Designing a nanobody against a Marinobacter carrier domain-containing protein

The target, a carrier domain-containing protein from Marinobacter: MSSATATRDAIEAVIRSHLPNARLSAFSATARLNADLAIDSIMLLQLIVHLELEHGLRIPEEALLSHQLETIEDLEALLVATGNPEVSL

The starting nanobody, numbered sequentially along its chain: QVQLQESGGGLVQAGGSLRLSCAASERTISNYDMGWFRQGPGKEREFAAAIRASDGSTYYADSVKGRFTISRDNDKNTVYLQMNSLKPDDTAVYYCAAAILYPDYYSGRDYMKTYWGQGTQVTVSS

This is the structural model for those sequences.
Amino acid sequence: MSSATATRDAIEAVIRSHLPNARLSAFSATARLNADLAIDSIMLLQLIVHLELEHGLRIPEEALLSHQLETIEDLEALLVATGNPEVSL
Amino acid sequence: QVQLQESGGGLVQAGGSLRLSCAASERTISNYDMGWFRQGPGKEREFAAAIRASDGSTYYADSVKGRFTISRDNDKNTVYLQMNSLKPDDTAVYYCAAAILYPDYYSGRDYMKTYWGQGTQVTVSS
Repeated sequence: MSSATATRDAIEAVIRSHLPNARLSAFSATARLNADLAIDSIMLLQLIVHLELEHGLRIPEEALLSHQLETIEDLEALLVATGNPEVSL
Repeated sequence: QVQLQESGGGLVQAGGSLRLSCAASERTISNYDMGWFRQGPGKEREFAAAIRASDGSTYYADSVKGRFTISRDNDKNTVYLQMNSLKPDDTAVYYCAAAILYPDYYSGRDYMKTYWGQGTQVTVSS
């Protein structure tokens, strides 16, 4: 189960923990990844991997192929929980 | 459009070395940030190494730091991963990735795109 608040909190946590050069003080739903947060393409690759490893959140491959990422909410909208069973838990 | 093809994988004994190559086609990759990711058996894909196009800065996961070296040869349109002191835990499919930022100075909006190769298997025996 993902909610906008929980997913956004996970994104912020990964940036805080793994992207020390990011301008985290500008973090918000509408913050632009590069222009506002100083996240570049390598940092984005690292962010994507750590979201999966530490929070179980991934971007389906089809979504990466069809989307250009600009803002935190763009990234948030593409993330889905991994291993989320249909039956429960 | 960037097409990436990995090579150089194989079977090696623990303590050995391998050099992976990632050849790009269709476009010159000199302006692309490049990276290597890996996915071990029963695991999720994880970051291993990256090299920045603008200044050649390199980045490594803690698990490979000091053992792996990423480099690029723009004349050959190729990125390399030199893997030394290999351990059984390094067994994985290794994926090459390219990423680029498209700045739009007029709007202040930036877009990023990524491209991925098909992977090459590395198996480290004890």

Every structure and outcome here is a computed prediction, and none comes from an experiment.

1. Relative to the starting design, is a candidate with aspartate in place of Ala50 (CDR2) and phenylalanine in place of Leu101 (CDR3) predicted to bind more tightly or more loosely? More loosely. Ala50 lies against the target's Ile42 and Leu101 against its Asn34, but the candidate finds no reliable placement. A charge beside hydrophobic Ile42 may be costly, though either change could be responsible.

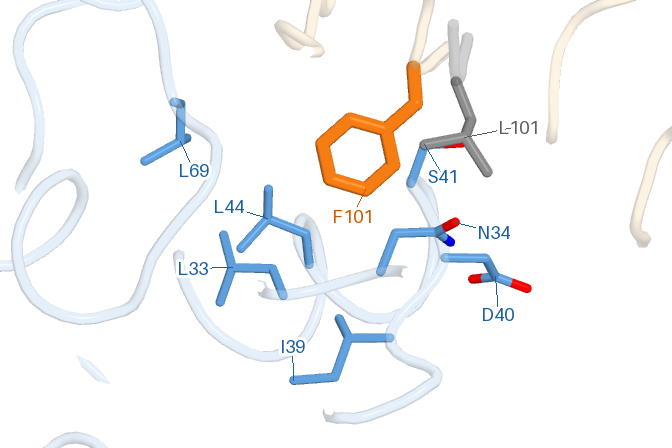
Phenylalanine in place of Leu101 near the target's Asn34, Ser41 and Leu44, with the old side chain gray, the new one orange and target residues blue. Throughout, dashed lines are the polar contacts of just the one model drawn; some don't hold up in repeat predictions, and the text doesn't count them.

2. True or false: serine in place of Asp33 (CDR1), with leucine in place of Ile100 (CDR3), weakens predicted binding? True. Asp33 hydrogen-bonds to the target's Ser41 and meets its Ile42, while Ile100 only grazes Ser41. The candidate cannot be docked with any certainty, so the cause stays open.

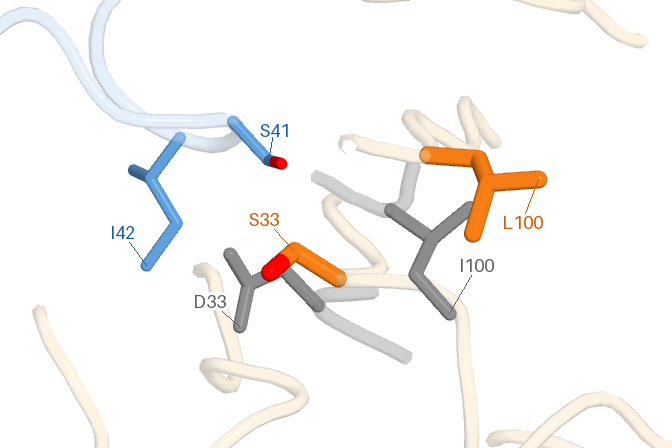
Serine in place of Asp33 and leucine in place of Ile100, with the target's Ser41 and Ile42.

3. Would you expect phenylalanine in place of Tyr111 (CDR3) to improve, impair or maintain binding? It is predicted to improve it, and this becomes the working design. Both rings rest against the target's Gln68 and Glu70. The binder's Lys113 gains a hydrogen bond to the backbone of the target's Leu65, so removing the hydroxyl may help indirectly, by letting the loop settle differently.

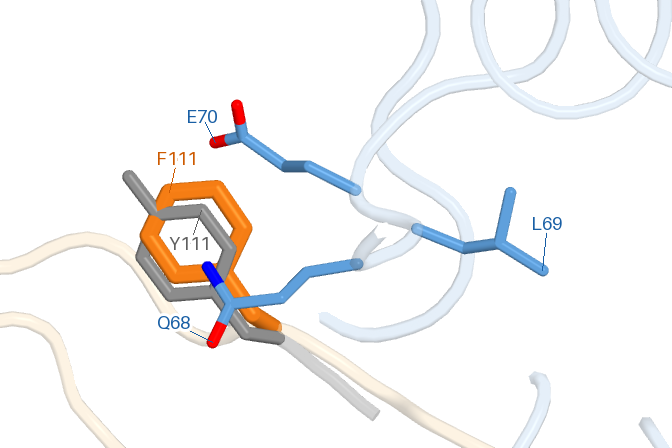
Phenylalanine in place of Tyr111, beside the target's Gln68, Leu69 and Glu70.

4. Is modelled binding tighter or looser than the working design's with lysine in place of Arg52 and arginine in place of Tyr59 (CDR2), plus tyrosine in place of Asp110 and phenylalanine in place of Met112 (CDR3)? Far tighter, and all four are carried forward. The binder shifts on the target. Lys52 keeps the salt bridge to the target's Asp40, and position 59 trades contact with its Ile42 for a hydrogen bond to its Gln46. Tyr110, where aspartate made only glancing contact, takes over Met112's backbone hydrogen bond to the target's Leu69. Phe112 reaches the target's Leu44, Leu45, Ile48, Leu64 and Leu69, of which methionine's side chain met only Leu44. Burying a ring among these hydrophobic residues plausibly helps, but no single change can take the credit.

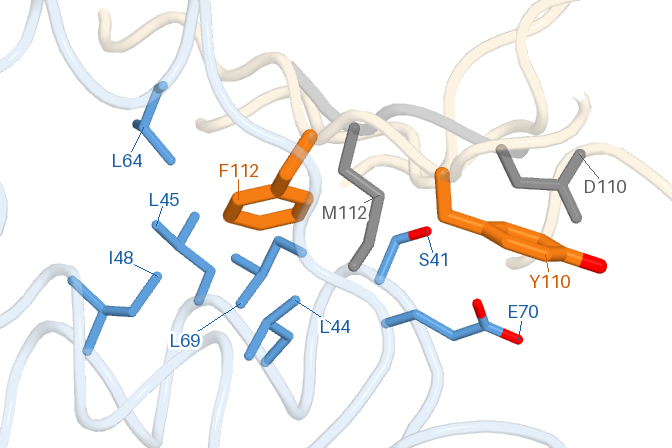
Phenylalanine in place of Met112 and tyrosine in place of Asp110, with the old binder laid onto the new pose near the target's Leu44, Leu45, Ile48, Leu64, Leu69 and Glu70.

5. True or false: predicted binding weakens with tryptophan in place of Ala50, glutamate in place of Leu101, tryptophan in place of Phe111 and leucine in place of Phe112? True, and greatly. No dependable pose emerges. The old residues met the target's Ile42, Leu44, His67 and leucine-rich patch, respectively. Added bulk, a new charge and a lost ring are all possible causes.

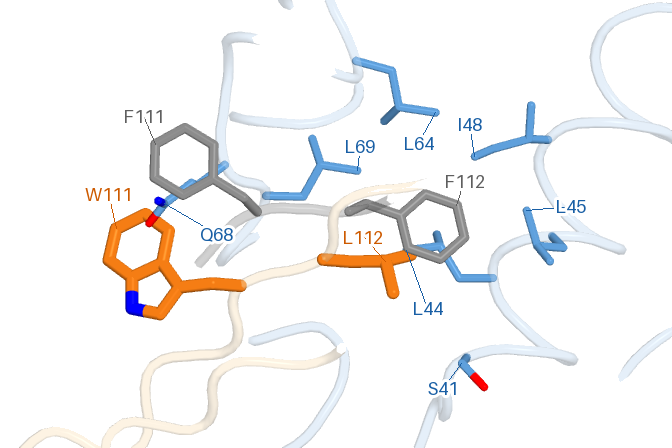
Leucine in place of Phe112 and tryptophan in place of Phe111, with the target's Leu44, Leu45, Ile48, Leu64, Gln68 and Leu69.

6. In CDR3, do valine in place of Ala99, phenylalanine in place of Ile100, tyrosine in place of Arg109 and leucine in place of Phe111 improve, impair or maintain binding? They are expected to impair it severely. Val99 reaches beyond the target's Ser41 to Ile42 and Leu45, and Tyr109 stays on its Gln68. But Phe100 finds no lasting partner, Leu111 leaves the target's His67, and the binder's Leu101 loses its backbone hydrogen bond to Ser41. New hydrophobic contacts apparently do not offset the losses.

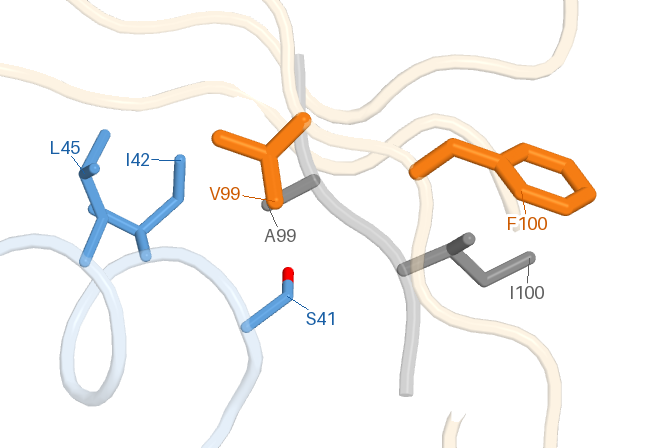
Valine in place of Ala99 and phenylalanine in place of Ile100, near the target's Ser41, Ile42 and Leu45.

7. Does a candidate with serine in place of Ile100 and tyrosine in place of Pro103, both in CDR3, bind more tightly or more loosely in the model? More tightly, and it becomes the working design. Position 100 skims the target's Ser41 before and after, and neither residue at 103 makes sustained contact. The contacts do not explain the gain.

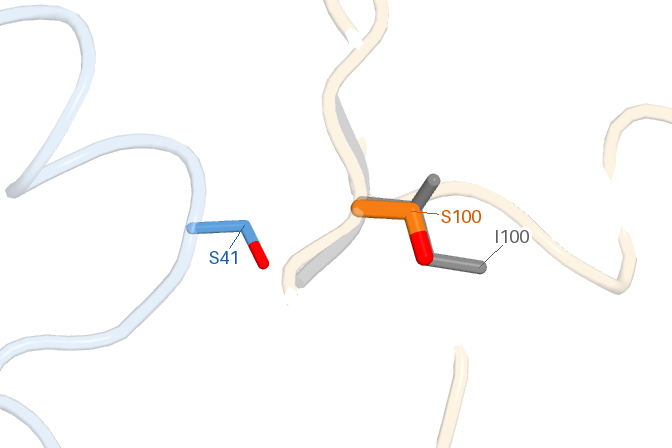
Serine in place of Ile100, near the target's Ser41.

8. True or false: arginine in place of Gly35 (CDR1), with glycine in place of Ser100, weakens computed binding? True. Gly35 only brushed the target's Ile42, whereas Arg35 forms a salt bridge with its Glu61, and Gly100 skims its Leu45. The binder sits in a different pose, so the new bridge is no simple addition to the old interface.

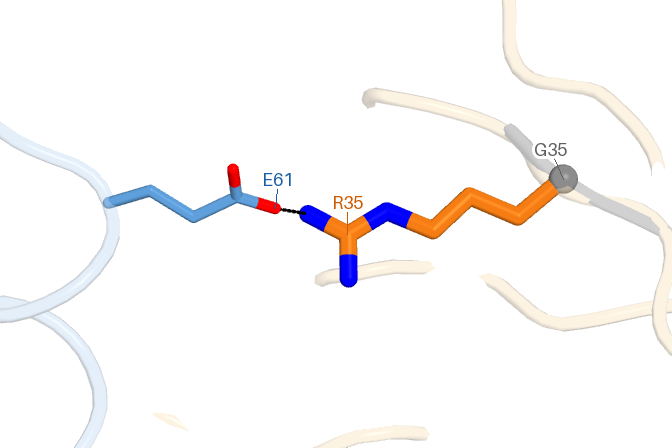
Arginine in place of Gly35, with the target's Glu61 and the old binder laid onto the new pose.

9. What would you estimate for binding with asparagine in place of Asp33 and glycine in place of Arg59? It is predicted to fall sharply. Asn33 removes a like-charge pairing with the target's Asp40 and hydrogen-bonds to its Ser41. Gly59, however, cannot reach the target's Gln46, and the binder's Leu101 loses its hold on Ser41 and Leu44. These losses seem to outweigh any electrostatic relief.

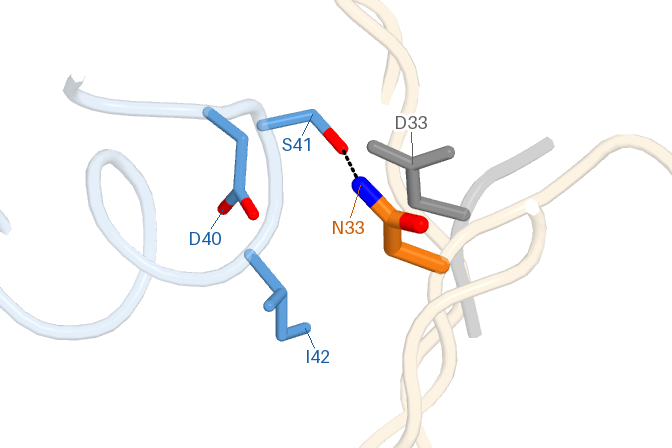
Asparagine in place of Asp33, beside the target's Asp40, Ser41 and Ile42.

10. Is predicted binding tighter or looser with arginine in place of Lys52 and arginine in place of Phe112? Far looser, with no trustworthy pose. Lys52 lay against the target's Asp40, which arginine also engaged in the starting design. Suspicion therefore falls on Arg112, which would bring a charge among the target's leucines.

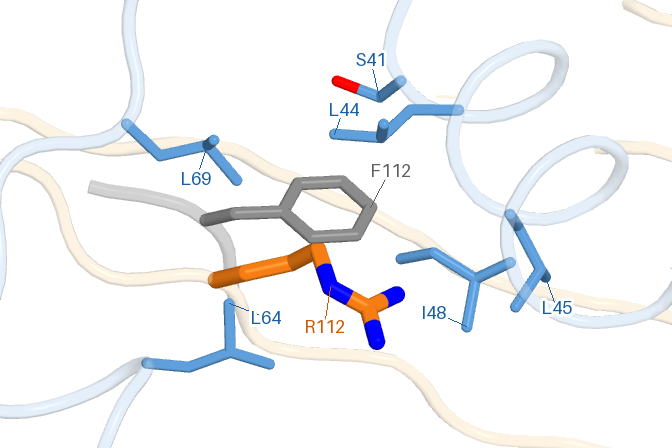
Arginine in place of Phe112, with the target's Ser41, Leu44, Leu45, Ile48, Leu64 and Leu69.

11. True or false: leucine in place of Ala50 weakens modelled binding? True, by a wide margin. Both side chains touch the target's Ile42, so leucine gains no partner for its extra bulk. This lone change suggests there is little room here, which also fits the candidates carrying aspartate and tryptophan.

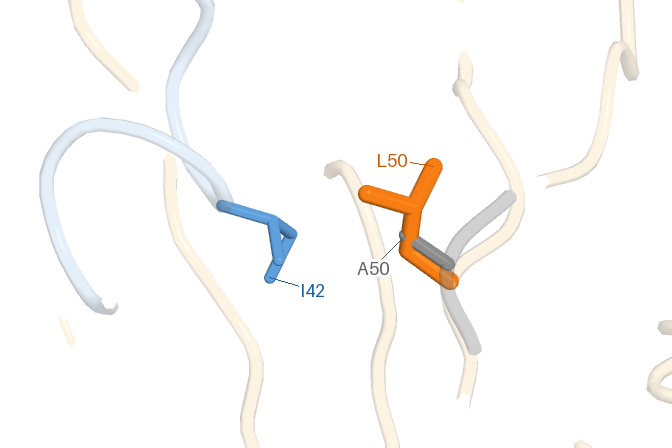
Leucine in place of Ala50, against the target's Ile42.

12. Does tyrosine in place of Phe111 improve, impair or maintain predicted binding? It likely maintains it, and the working design keeps phenylalanine. Tyrosine retains contact with the target's His67 and adds its Gln68. The earlier preference for phenylalanine apparently belonged to the surroundings before the binder shifted.

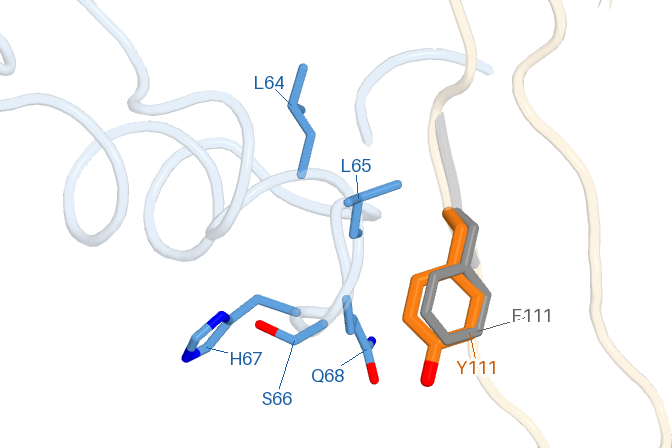
Tyrosine in place of Phe111, near the target's His67 and Gln68.

13. With isoleucine in place of Tyr110 and tyrosine in place of Phe111, is computed binding tighter or looser? Neither; it roughly matches the working design, which stays. Tyr111 again meets the target's His67 and Gln68. Ile110 preserves the contact with its Glu70 and the hydrogen bond to its Leu69, a backbone bond that needs no ring.

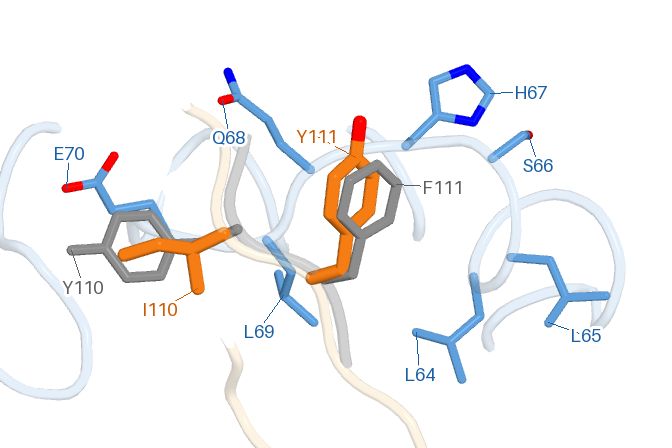
Isoleucine in place of Tyr110 and tyrosine in place of Phe111, along the target's His67, Gln68, Leu69 and Glu70.

14. True or false: lysine in place of Arg59, with tryptophan in place of Phe112, weakens predicted binding? True, and heavily. Lys59 still hydrogen-bonds to the target's Gln46. Trp112 loses the target's Leu45, Ile48 and Leu64 and picks up its Asp40 as the binder shifts, suggesting that the larger ring fits the patch poorly.

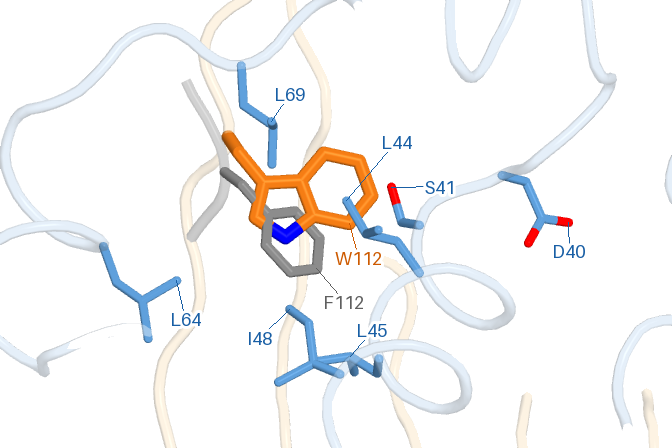
Tryptophan in place of Phe112, with the target's Asp40, Leu44, Leu45, Ile48, Leu64 and Leu69.

15. How is binding expected to fare with leucine in place of Arg59, threonine in place of Arg109, aspartate in place of Tyr110 and leucine in place of Phe111? Much worse, in the prediction. Leu59 cannot hydrogen-bond to the target's Gln46, and Asp110 loses the backbone bond to its Leu69. As the binder shifts, Thr109 and Leu111 move toward the target's Glu70. Aspartate may be unwelcome near that glutamate, though its effect is not isolated.

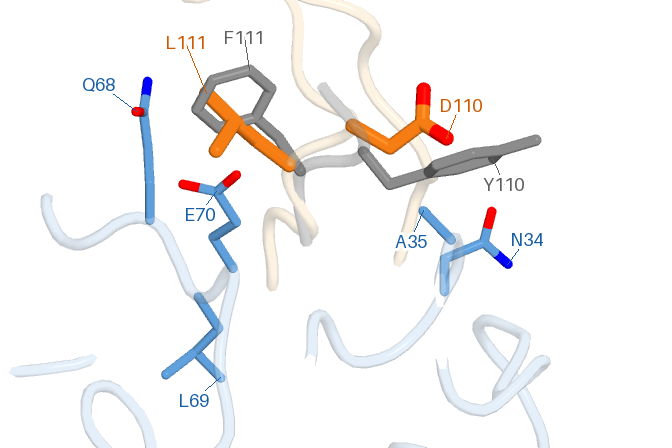
Leucine in place of Phe111 and aspartate in place of Tyr110, with the old binder laid onto the new pose near the target's Asn34, Gln68, Leu69 and Glu70.

16. Is modelled binding tighter or looser with aspartate in place of Gly35, arginine in place of Leu101, leucine in place of Phe111 and tyrosine in place of Phe112? Far looser. The binder lands differently, with Asp35 grazing the target's Val49 and Leu111 against its Arg58, Pro60 and Val80. Arg101 leaves the target's Ser41 and Leu44 for a salt bridge to its Glu61, and Tyr112 keeps only Leu64 of the hydrophobic patch. The new polar contacts seem a poor exchange.

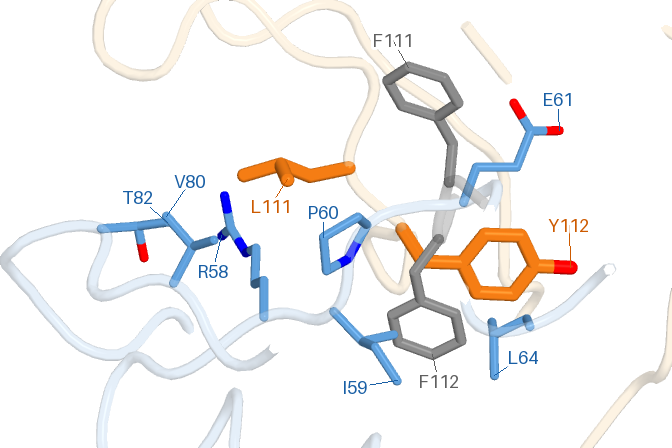
Tyrosine in place of Phe112 and leucine in place of Phe111, with the old binder laid onto the new pose near the target's Arg58, Ile59, Pro60, Glu61, Leu64 and Val80.

17. True or false: isoleucine in place of Arg109, with asparagine in place of Phe112, weakens computed binding? True, and drastically. Arg109 rested on the target's Gln68 and Phe112 among its leucines, but the candidate has no credible placement. A small polar amide probably cannot substitute for that ring.

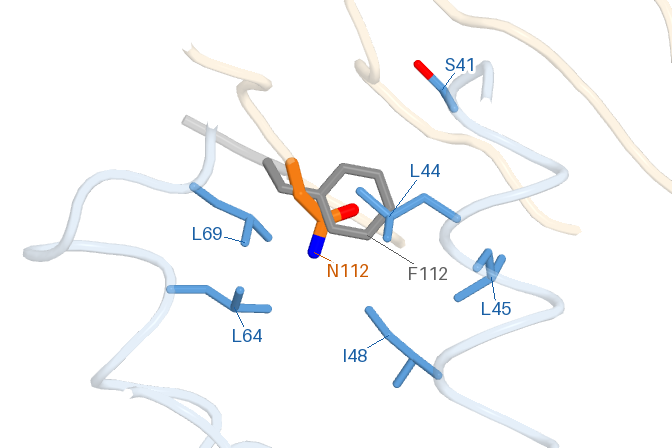
Asparagine in place of Phe112, with the candidate laid onto the earlier pose near the target's Leu44, Leu45, Ile48, Leu64 and Leu69.

18. Do leucine in place of Arg109 and arginine in place of Tyr110 improve, impair or maintain predicted binding? They likely maintain it, and the working design stands. Leu109 still meets the target's Gln68, while Arg110 keeps the backbone bond to its Leu69 and the contact with its Glu70. Both positions appear tolerant while those contacts survive.

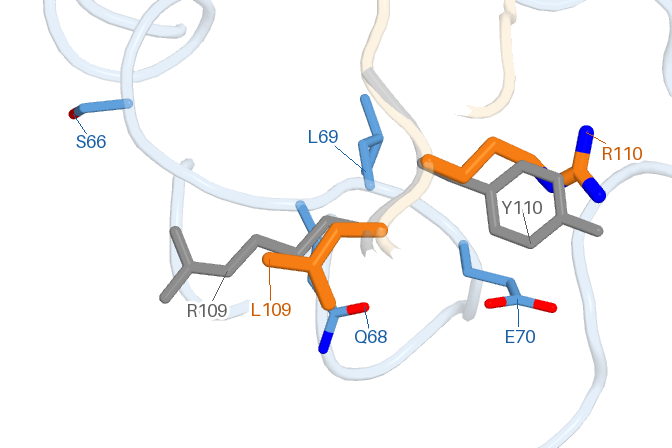
Arginine in place of Tyr110 and leucine in place of Arg109, beside the target's Gln68, Leu69 and Glu70.

The best design is candidate 7, which carries Lys52, Arg59, Ser100, Tyr103, Tyr110, Phe111 and Phe112 and is predicted to bind far better than the start: QVQLQESGGGLVQAGGSLRLSCAASERTISNYDMGWFRQGPGKEREFAAAIKASDGSTRYADSVKGRFTISRDNDKNTVYLQMNSLKPDDTAVYYCAAASLYYDYYSGRYFFKTYWGQGTQVTVSS

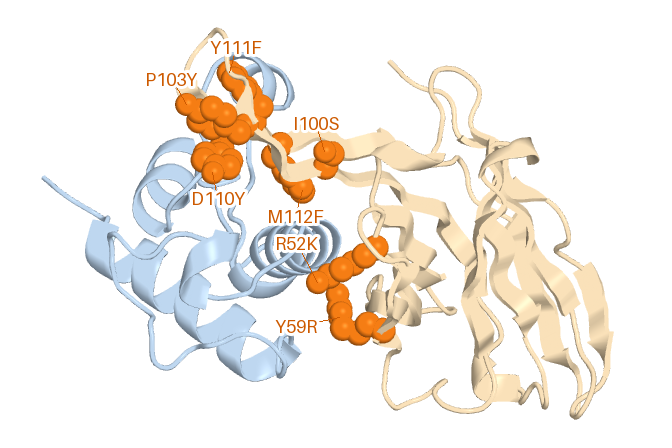
The whole final complex, with the target pale blue, the binder pale orange and side chains that differ from the start as orange spheres.

What does this target want from a binder? The predictions favor phenylalanine at binder position 112, among the target's Leu44, Leu45, Ile48, Leu64 and Leu69. Every candidate replacing it fares far worse, though always with other changes present. They also favor small alanine at 50 against the target's Ile42, with the framework's Phe37 and Phe47 covering the same helix.

Around this core, the favored binder has lysine at 52 by the target's Asp40, a long hydrogen-bond donor at 59 for its Gln46, and leucine at 101 against its Ser41 and Leu44. Position 110 should keep its backbone bond to the target's Leu69, as tyrosine, isoleucine and arginine do. Phenylalanine or tyrosine serves at 111, and Ser100 with Tyr103 helps for unclear reasons.

The predictions argue against bulk at 50 and, less directly, against charge at 35 or 101, aspartate at 110, leucine at 111, and salt bridges gained at the cost of the pose.